# Substitutions in a minibinder against a Nocardia TnsA-like endonuclease subunit

A tyrosine on one strand of the target offered a broad aromatic face to the binder, in a site that also included a strand leucine and histidine, a helical phenylalanine and an arginine-bearing loop. The target was the TnsA-like heteromeric transposase endonuclease subunit of Nocardia brasiliensis, possibly a single domain of it. All structures and outcomes here were computed, and none was measured.

Target sequence: MTDVVGAVLRSDRCRWEELLATLPVDLARPRSMLVLGHGWTRQWVTHRRFGDDPVVCPVRDLAELPINGAQPVRRFSWRTTQFHRPGLQYMVSTGRHHGFESHAEQQLLLARDFAGGLTELLSQSFRLPFTTAAATGKHTPDFLPVSDDETWLIDVRPGDRIGPEDAVRFAAAAEVALSCGWRYVVQPTPGTCTSSMEALKCAVRRKPSAGGVKRCP

Starting binder, a 65-residue helical design: SKQEEFQKELKVLALEVKKALKEYEDALENGASKEEIAKADKRRKEALERFLKLDDEFEDWYYSQ

Structure prediction before any mutation:
Amino acid sequence: MTDVVGAVLRSDRCRWEELLATLPVDLARPRSMLVLGHGWTRQWVTHRRFGDDPVVCPVRDLAELPINGAQPVRRFSWRTTQFHRPGLQYMVSTGRHHGFESHAEQQLLLARDFAGGLTELLSQSFRLPFTTAAATGKHTPDFLPVSDDETWLIDVRPGDRIGPEDAVRFAAAAEVALSCGWRYVVQPTPGTCTSSMEALKCAVRRKPSAGGVKRCP
Amino acid sequence: SKQEEFQKELKVLALEVKKALKEYEDALENGASKEEIAKADKRRKEALERFLKLDDEFEDWYYSQ
């Protein structure tokens, strides 16, 4: 007999997957637009940032690239974005702050930390150039959470619609994740506050910094 | 560094929140009295407020650099 979703979740007995809300996105069709010829995992060369020195890495080697000390591809700085200050979410699991750019992203970070078992999380862990028949594209997947058992690659997409360009980007990320032995999901914003979201609020109160600029009097 | 000092203090407060949360969850699951549950909930909220106050100070400092 299962509990009502999110009714009473315990931080020490919660499965992380119970907190996900995945979009029903068919990535098979966008996948057909990718150029995945022989050797594509050597041709798509990612970029991960470690301090001031970028590290380039073909997809075929990406799963083995170190993640400790990696920083987001884009700096989280608000002086370059006048209306929005990027958020910083402290995560008990890692002992440090992680950047986010939306409320949906913050909710994901809170959910992941609540469930535990996380050994590392990277915001914007790599830049991914990819090839379609029409053009070259780029995508920076939002999060790479790592646990002892598995690694996930996650894109967060507020709302219920994915434009054609987004769908191709997500399909490219999904192919990379498959090559690396990672799980891939597109995570929407939870539609309503559920009992599981109430438990997350009780654990760590969400700050509104990602959705707005903090105004001083 | 000042960032390392913030993070060290935040870690202490975050672990206090985690402990208080677990005590609250235990009280609920074990059928503690209404008074014991309310007391555990109050301690959890107080630990959370201490953490959030310092975390607000950290974020303000971080973006003032």
């Amino acid at each position: 007999m299962t509990d009502v979703v999110g009714a009473v979740l315990r931080s020490d007995r919660c499965r992380w997957e119970e907190l996900l809300a995945t979009l029903p996105v068919d990535l098979a069709r966008p996948r057909s637009m990718l150029v995945l010829g022989h050797g594509w995992t050597r041709q798509w060369v990612t970029h991960r940032r470690f301090g001031d020195d970028p590290v380039v890495c073909p997809v075929r080697d990406l799963a083995e690239l170190p993640i400790n000390g990696a920083q987001p591809v884009r700096r989280f700085s608000w002086r370059t974005t006048q209306f929005h200050r990027p958020g910083l979410q402290y995560m008990v699991s890692t002992g440090r702050h992680h950047g986010f750019e939306s409320h949906a992203e913050q909710q994901l970070l809170l959910a992941r930390d609540f469930a535990g078992g996380l050994t590392e999380l990277l915001s914007q862990s790599f830049r991914l150039p990819f090839t379609t028949a029409a053009a070259t594209g780029k995508h920076t997947p939002d999060f790479l959470p790592v646990s002892d058992d598995e690694t996930w690659l996650i894109d967060v997409r507020p709302g219920d619609r994915i434009g054609p360009e987004d769908a191709v980007r997500f399909a490219a990320a999904a192919e990379v994740a498959l090559s690396c032995g990672w799980r891939y999901v597109v995570q929407p914003t939870p539609g309503t506050c559920t009992s599981s979201m109430e438990a997350l609020k009780c654990a760590v109160r969400r700050k509104p910094s990602a959705g707005g600029v903090k105004r001083c009097p | 560094s000042k960032q390392e000092e913030f993070q060290k203090e935040l870690k202490v407060l975050a672990l206090e929140v985690k402990k208080a949360l677990k005590e609250y969850e235990d009280a609920l699951e074990n059928g503690a009295s209404k008074e014991e549950i309310a007391k555990a909930d109050k301690r959890r909220k107080e630990a959370l407020e201490r953490f959030l106050k310092l975390d607000d100070e950290f974020e303000d400092w971080y973006y003032s650099q």

In each round, a script substituted residues in the best binder so far, termed the incumbent.

## Round 1: A14L/D55E

Binder A14, in helix 1, packed on target Y90, while D55, in helix 2, hydrogen-bonded to target H97 and paired with K207. Benchmarked against the incumbent, A14L/D55E ranked about equally for predicted binding and was not kept. In a shifted pose, the leucine rested on target V92 and the glutamate paired with R206. Binder K18 reached target F114, but F51 left Y90, so gains and losses may have cancelled.

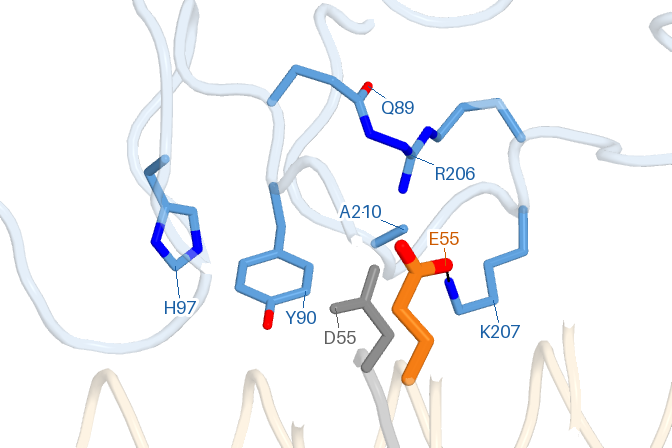
D55E near target Y90, H97, R206 and K207, with the old side chain gray, the new one orange and target residues blue. In every panel, a dashed line is a polar contact in that particular model; the text goes by what most predictions agree on, which may be fewer bonds.

## Round 2: D60E

Binder D60, in helix 2, formed a salt bridge with target R85. With D60E, the binder ranked alongside the incumbent in predicted affinity, and the aspartate stayed. The longer glutamate found no lasting partner, which suggested that the bridge contributed little.

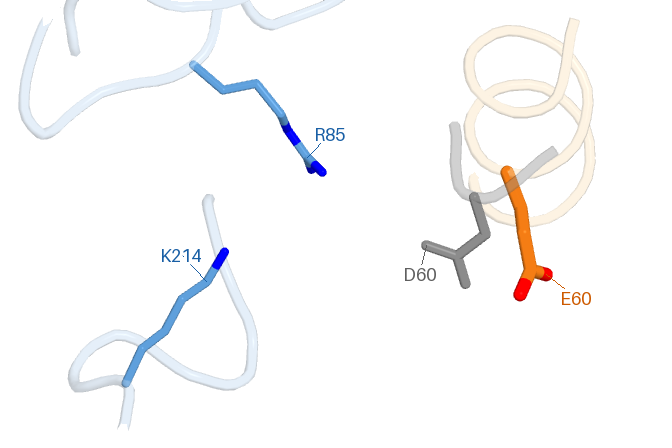
D60E with target R85 and K214.

## Round 3: D56E

Binder D56, one turn earlier in helix 2, paired with target K207. The D56E variant was modelled to engage the target about as strongly as the incumbent and was not adopted. The glutamate made no consistent contact. Exposed ion pairs compete with water, which may explain why this one was dispensable.

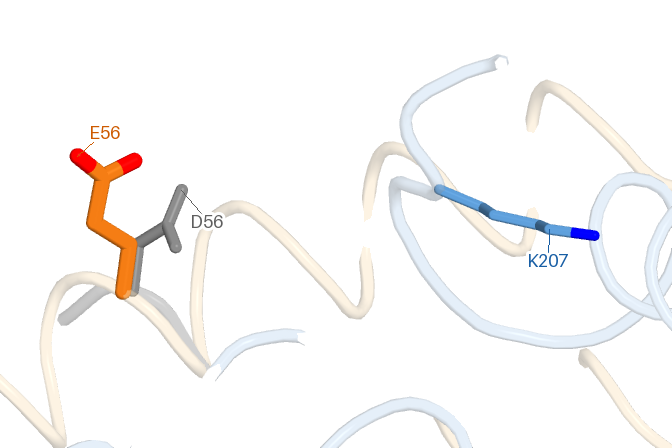
D56E with target K207.

## Round 4: Y62D

Binder Y62, near the end of helix 2, lay against target strand residue L88. Y62D was expected to bind far more weakly than the incumbent and was discarded. The variant could not be placed reliably on the target. A short, charged side chain was presumably a poor replacement for a ring covering a leucine.

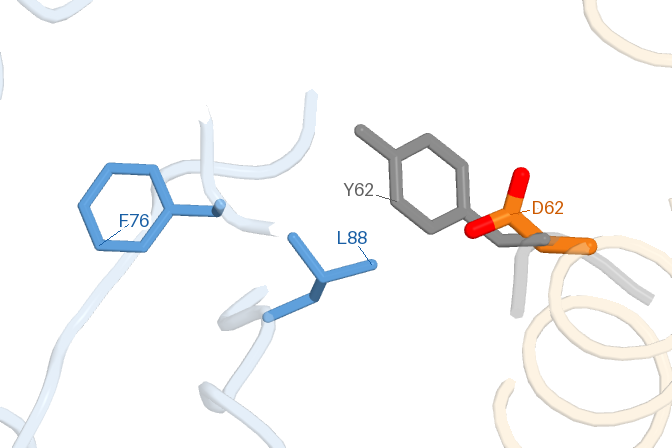
Y62D, laid onto the earlier design's pose, with target F76 and L88.

## Round 5: K18Y

Binder K18, in helix 1, only grazed target loop residue V92. The prediction for K18Y was a gain in affinity, and the variant became the incumbent. The tyrosine packed on V92 and hydrogen-bonded to target D12. Binder V17 also reached target V204, and K22 gained hydrogen bonds to S11. A rigid ring with a polar tip probably suited this mix of nonpolar and acidic surface better than a flexible lysine.

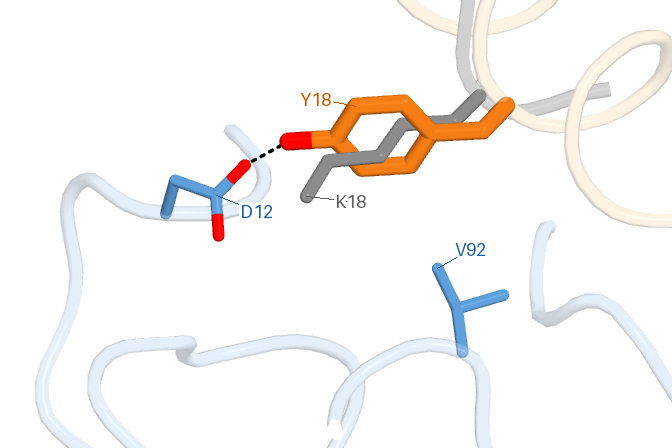
K18Y with target D12 and V92.

## Round 6: L10M/A14Q

In helix 1, binder L10 brushed target H97 and A14 sat on Y90. Set against the incumbent, L10M/A14Q ranked about level for predicted binding and was not retained. The methionine packed on target Y90 and H97, and the glutamine on Y90 and V92. The pose moved, bringing binder Q7 to those strands but breaking the bond from Y18 to target D12, apparently an even exchange.

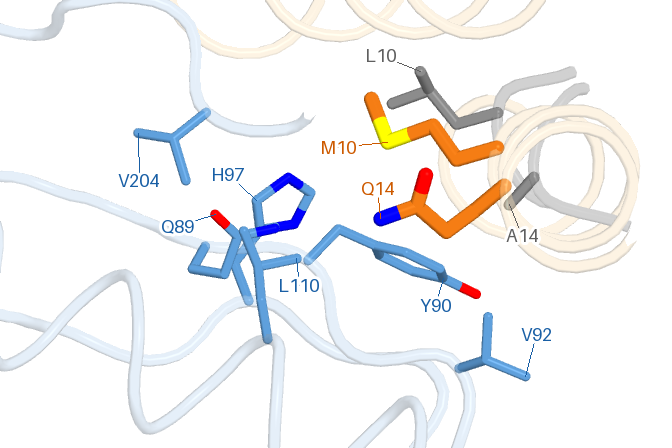
A14Q and L10M with target residues including Y90, V92 and H97.

## Round 7: E25S/Y63A

Binder E25, in helix 1, paired with target R10 and hydrogen-bonded to S11. Y63, in helix 2, packed among target S77, W78, R85, P86 and L88 and bonded to the P86 backbone. With E25S/Y63A, predicted binding fell far below that of the incumbent, which remained. No dependable pose emerged. Both truncations removed well-connected side chains, so either could have been responsible.

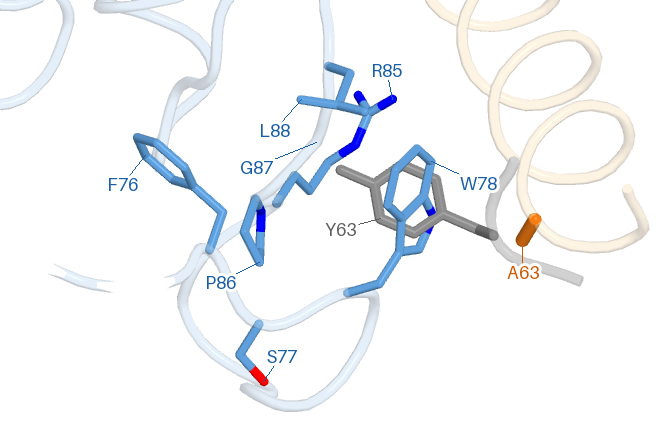
Y63A with target residues including S77, W78, P86 and L88.

## Round 8: K22R/Y62D

Binder K22, in helix 1, paired with target D12 and hydrogen-bonded to S11, close to the like-charged R10. Y62 covered target L88. The K22R/Y62D variant was predicted to engage the target far less strongly than the incumbent and was dropped. Its placement was uncertain. Y62D alone had done the same in round 4, so the result said little about the arginine.

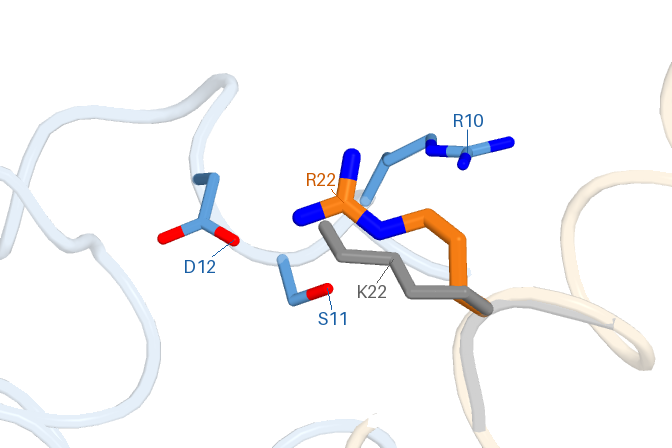
K22R, laid onto the earlier design's pose, with target R10, S11 and D12.

## Round 9: L10V/E25M

Binder L10 made marginal contact with target H97, whereas E25 held R10 and S11 through charge and hydrogen bonds. L10V/E25M was expected to bind more weakly than the incumbent and was not kept. In an altered pose, the valine met target Y90 and the methionine moved to F114 and S196. Methionine cannot reproduce a carboxylate's polar bonds, a plausible cause, although neither substitution was tested alone.

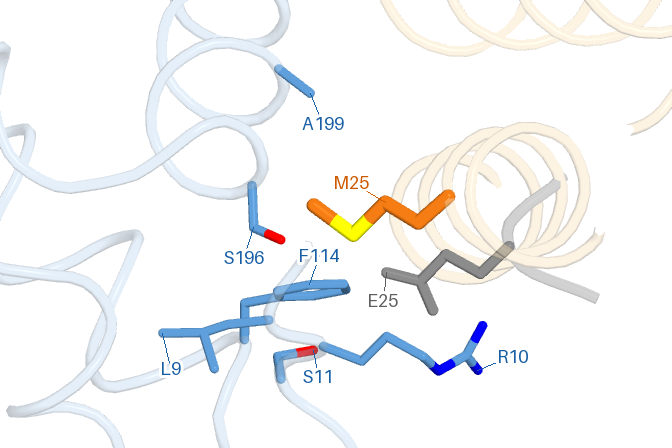
E25M with target residues including R10, S11, F114 and S196.

## Round 10: D26K/Y62R

Binder D26, in helix 1, formed a salt bridge with target R10, and Y62 rested on L88. The computed result for D26K/Y62R was a large loss in affinity, leaving the incumbent in place. No binding mode could be assigned with confidence. Lysine may have repelled R10, and arginine may have covered L88 poorly, but the effects could not be separated.

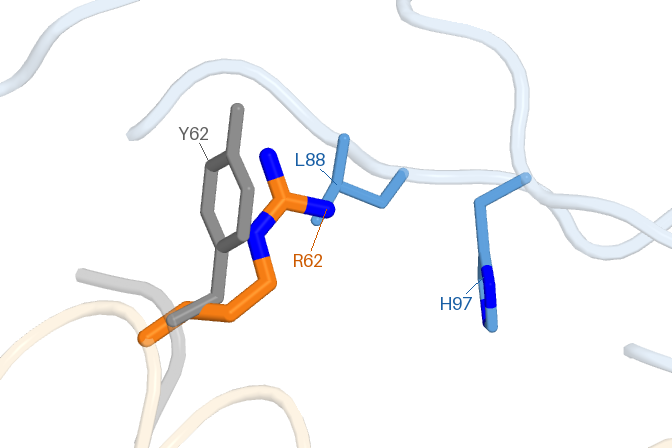
Y62R, laid onto the earlier design's pose, with target L88 and H97.

## Round 11: E59W

Binder E59, in helix 2, packed against target R85 and formed a salt bridge with it. Benchmarked against the incumbent, E59W ranked far lower for predicted binding and was rejected. The tryptophan settled on target L88, the binder shifted, and Y18 lost its bond to target D12. A bulky, largely nonpolar group may have fitted this spot badly, though the contacts alone did not explain the size of the loss.

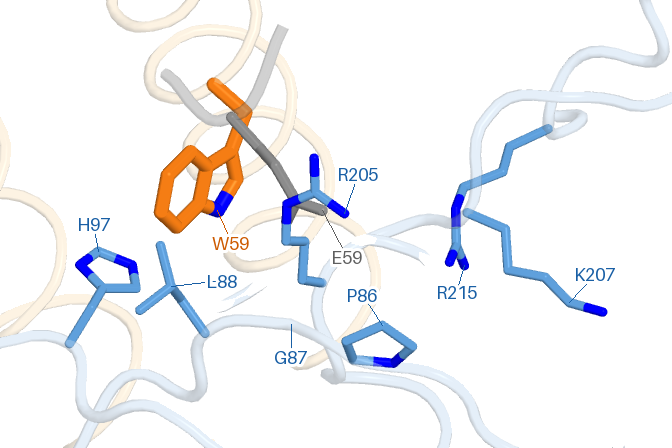
E59W with target residues including P86, G87 and L88.

## Round 12: L15Y/E29R

In helix 1, binder L15 had no persistent target contact, while E29 paired with target R10 and R13. With L15Y/E29R, the binder ranked far below the incumbent in predicted affinity and was set aside. It adopted no well-defined position on the target. Placing an arginine opposite the target's arginines was the likelier cause, but a contribution from L15Y could not be excluded.

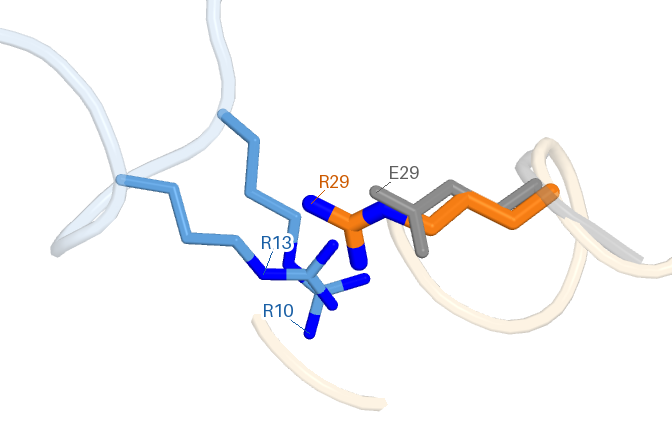
E29R, laid onto the earlier design's pose, with target R10 and R13.

## Round 13: E29D

Binder E29 lay against target R10 in addition to pairing with R10 and R13. The E29D variant was modelled to engage the target about as strongly as the incumbent, so the glutamate stayed. Aspartate lost the packing but preserved the salt bridges, suggesting that charge mattered more here than length.

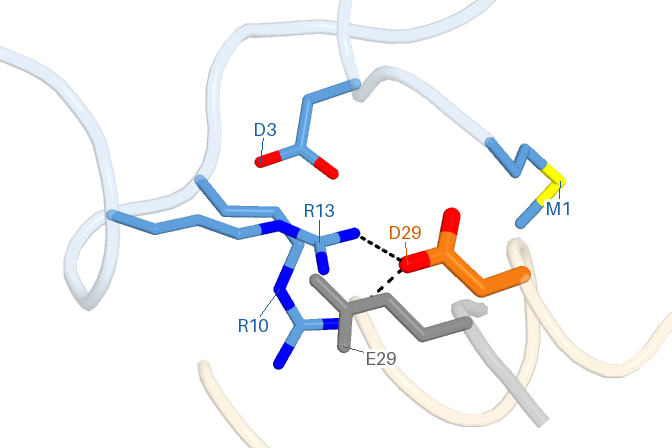
E29D with target M1, D3, R10 and R13.

## Round 14: A14D/D55N

Binder A14 faced the ring of target Y90, and D55 hydrogen-bonded to H97. A14D/D55N was expected to bind far more weakly than the incumbent and was not carried forward. The modelled placement was unreliable. Position 14 had accepted uncharged leucine and glutamine in other pairs, so burying a carboxylate there may have been costly. The charge removed at position 55 remained an alternative explanation.

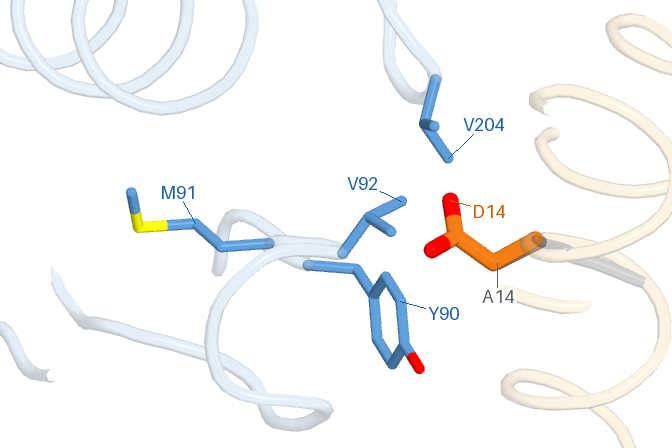
A14D, laid onto the earlier design's pose, with target Y90, M91, V92 and V204.

## Round 15: Y62Q

Binder Y62 still packed on target L88. The prediction for Y62Q was a large drop in affinity, and the tyrosine was retained. The variant had no trustworthy pose. Since neutral glutamine fared like aspartate, loss of the ring's packing explained this position better than added charge did.

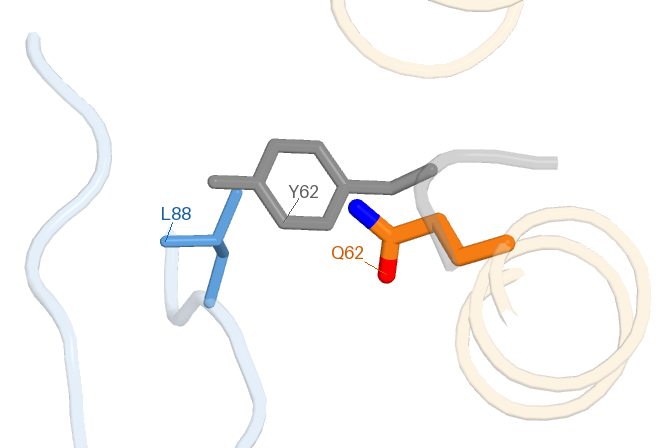
Y62Q with target L88.

## Round 16: F51W

Binder F51, in helix 2, packed on target Y90 and V204. Compared with the incumbent, F51W ranked far lower for predicted binding and was discarded. The tryptophan only skimmed target Q89 and R205, while binder V17 and L21 lost their hold on target V204 and C202, respectively. The larger ring probably did not fit the space that phenylalanine had filled.

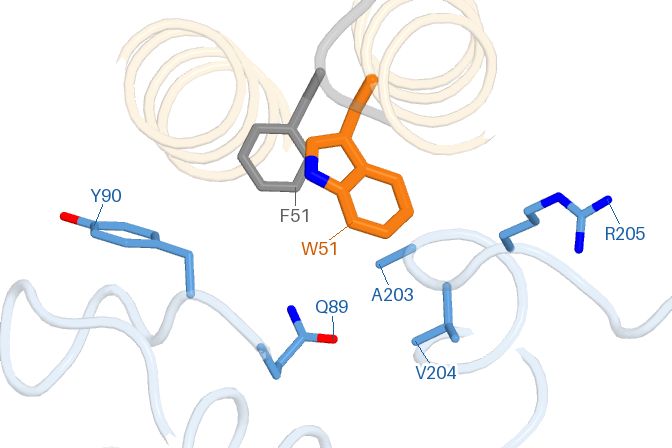
F51W with target residues including Q89, Y90, V204 and R205.

## Round 17: L10F/E59M

Binder L10 lay at the edge of target H97, and E59 paired with R85. With L10F/E59M, predicted affinity fell well below that of the incumbent, a large loss that left it in place. The phenylalanine packed on target Y90 and H97 and the methionine on L88, in a displaced pose. The resemblance to E59W pointed toward a nonpolar residue at position 59 as the problem, without clearing L10F.

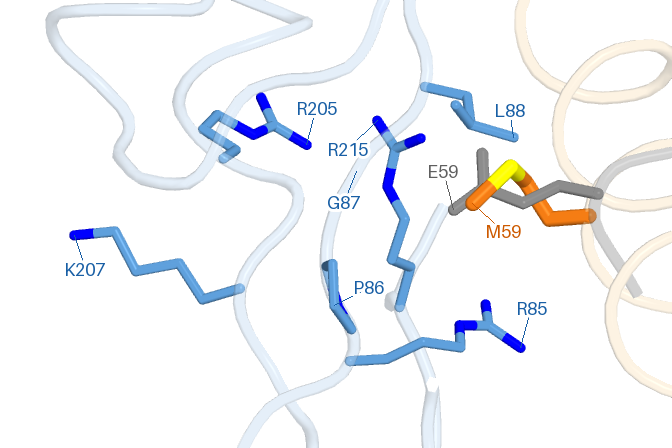
E59M with target residues including R85, P86 and L88.

## Round 18: K22R/E59N

Binder K22 bonded to target S11 and D12, and E59 to R85. The K22R/E59N variant was predicted to engage the target more strongly than the incumbent and replaced it. The arginine kept S11 and D12 as partners and added a hydrogen bond to the target F114 backbone. The asparagine packed on target W78 and L88 and bonded to the L88 backbone.

The pose shifted, bringing binder Q7 and L10 onto target Y90 and moving Y18 from target D12 to F114. The new backbone bonds may have driven the gain, though neither substitution could be credited alone. The salt bridge from position 59 to target R85 was evidently not essential.

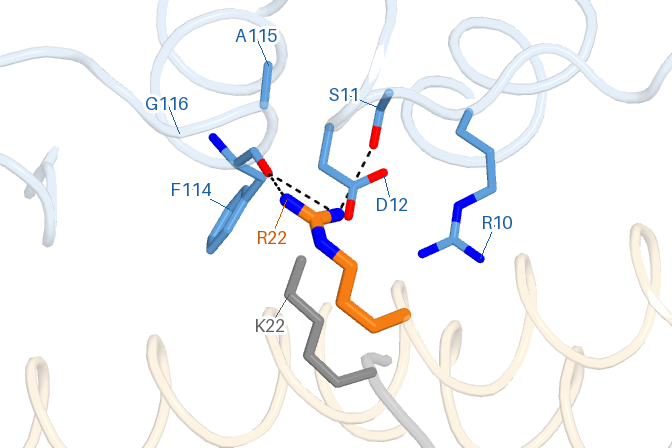
K22R with target residues including R10, S11, D12 and F114.

## The resulting design

The best design overall carried K18Y/K22R/E59N. It ranked far above the starting binder in predicted binding, with a confidently modelled interface.

Final sequence: SKQEEFQKELKVLALEVYKALREYEDALENGASKEEIAKADKRRKEALERFLKLDDEFNDWYYSQ

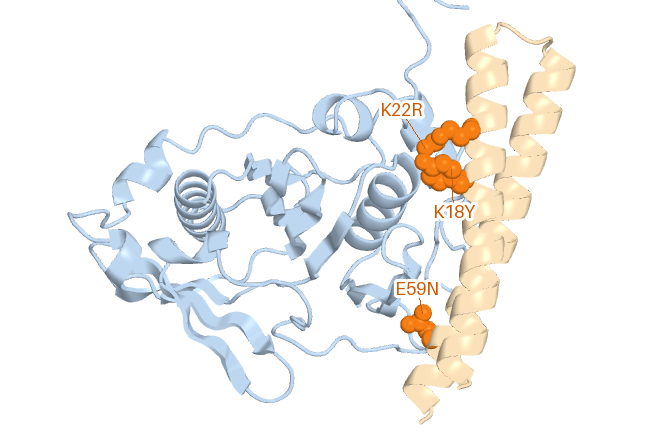
The final complex, with the target pale blue, the binder pale orange and side chains that differ from the start as orange spheres.

## What the predictions favored at this site

At the centre, the predictions favored nonpolar packing around target Y90, V92 and F114. Binder position 51 needed a ring the size of phenylalanine rather than tryptophan, position 18 did better with tyrosine than lysine, and position 14 accommodated uncharged side chains. Around target L88 and W78, the favored binder kept Y62, whose polar replacements all fared poorly, and Y63, although its role was never isolated.

Toward the target loop from R10 to R13, the predictions favored acidic binder residues at 25, 26 and 29, with either acid serving at 29, and a basic residue at 22 facing target D12. In the best design, R22 and the compact, polar N59 also bonded to target backbone, and D55 bonded to target Q89, Y90 and H97. The starting salt bridges from binder positions 56 and 60 appeared dispensable.

The clearest changes to avoid were removing the ring at binder position 62 and placing tryptophan at 51 or 59. On the evidence of paired substitutions only, the predictions also disfavored positive charge at 26 or 29, loss of the acid at 25, an acid at 14 and methionine at 59.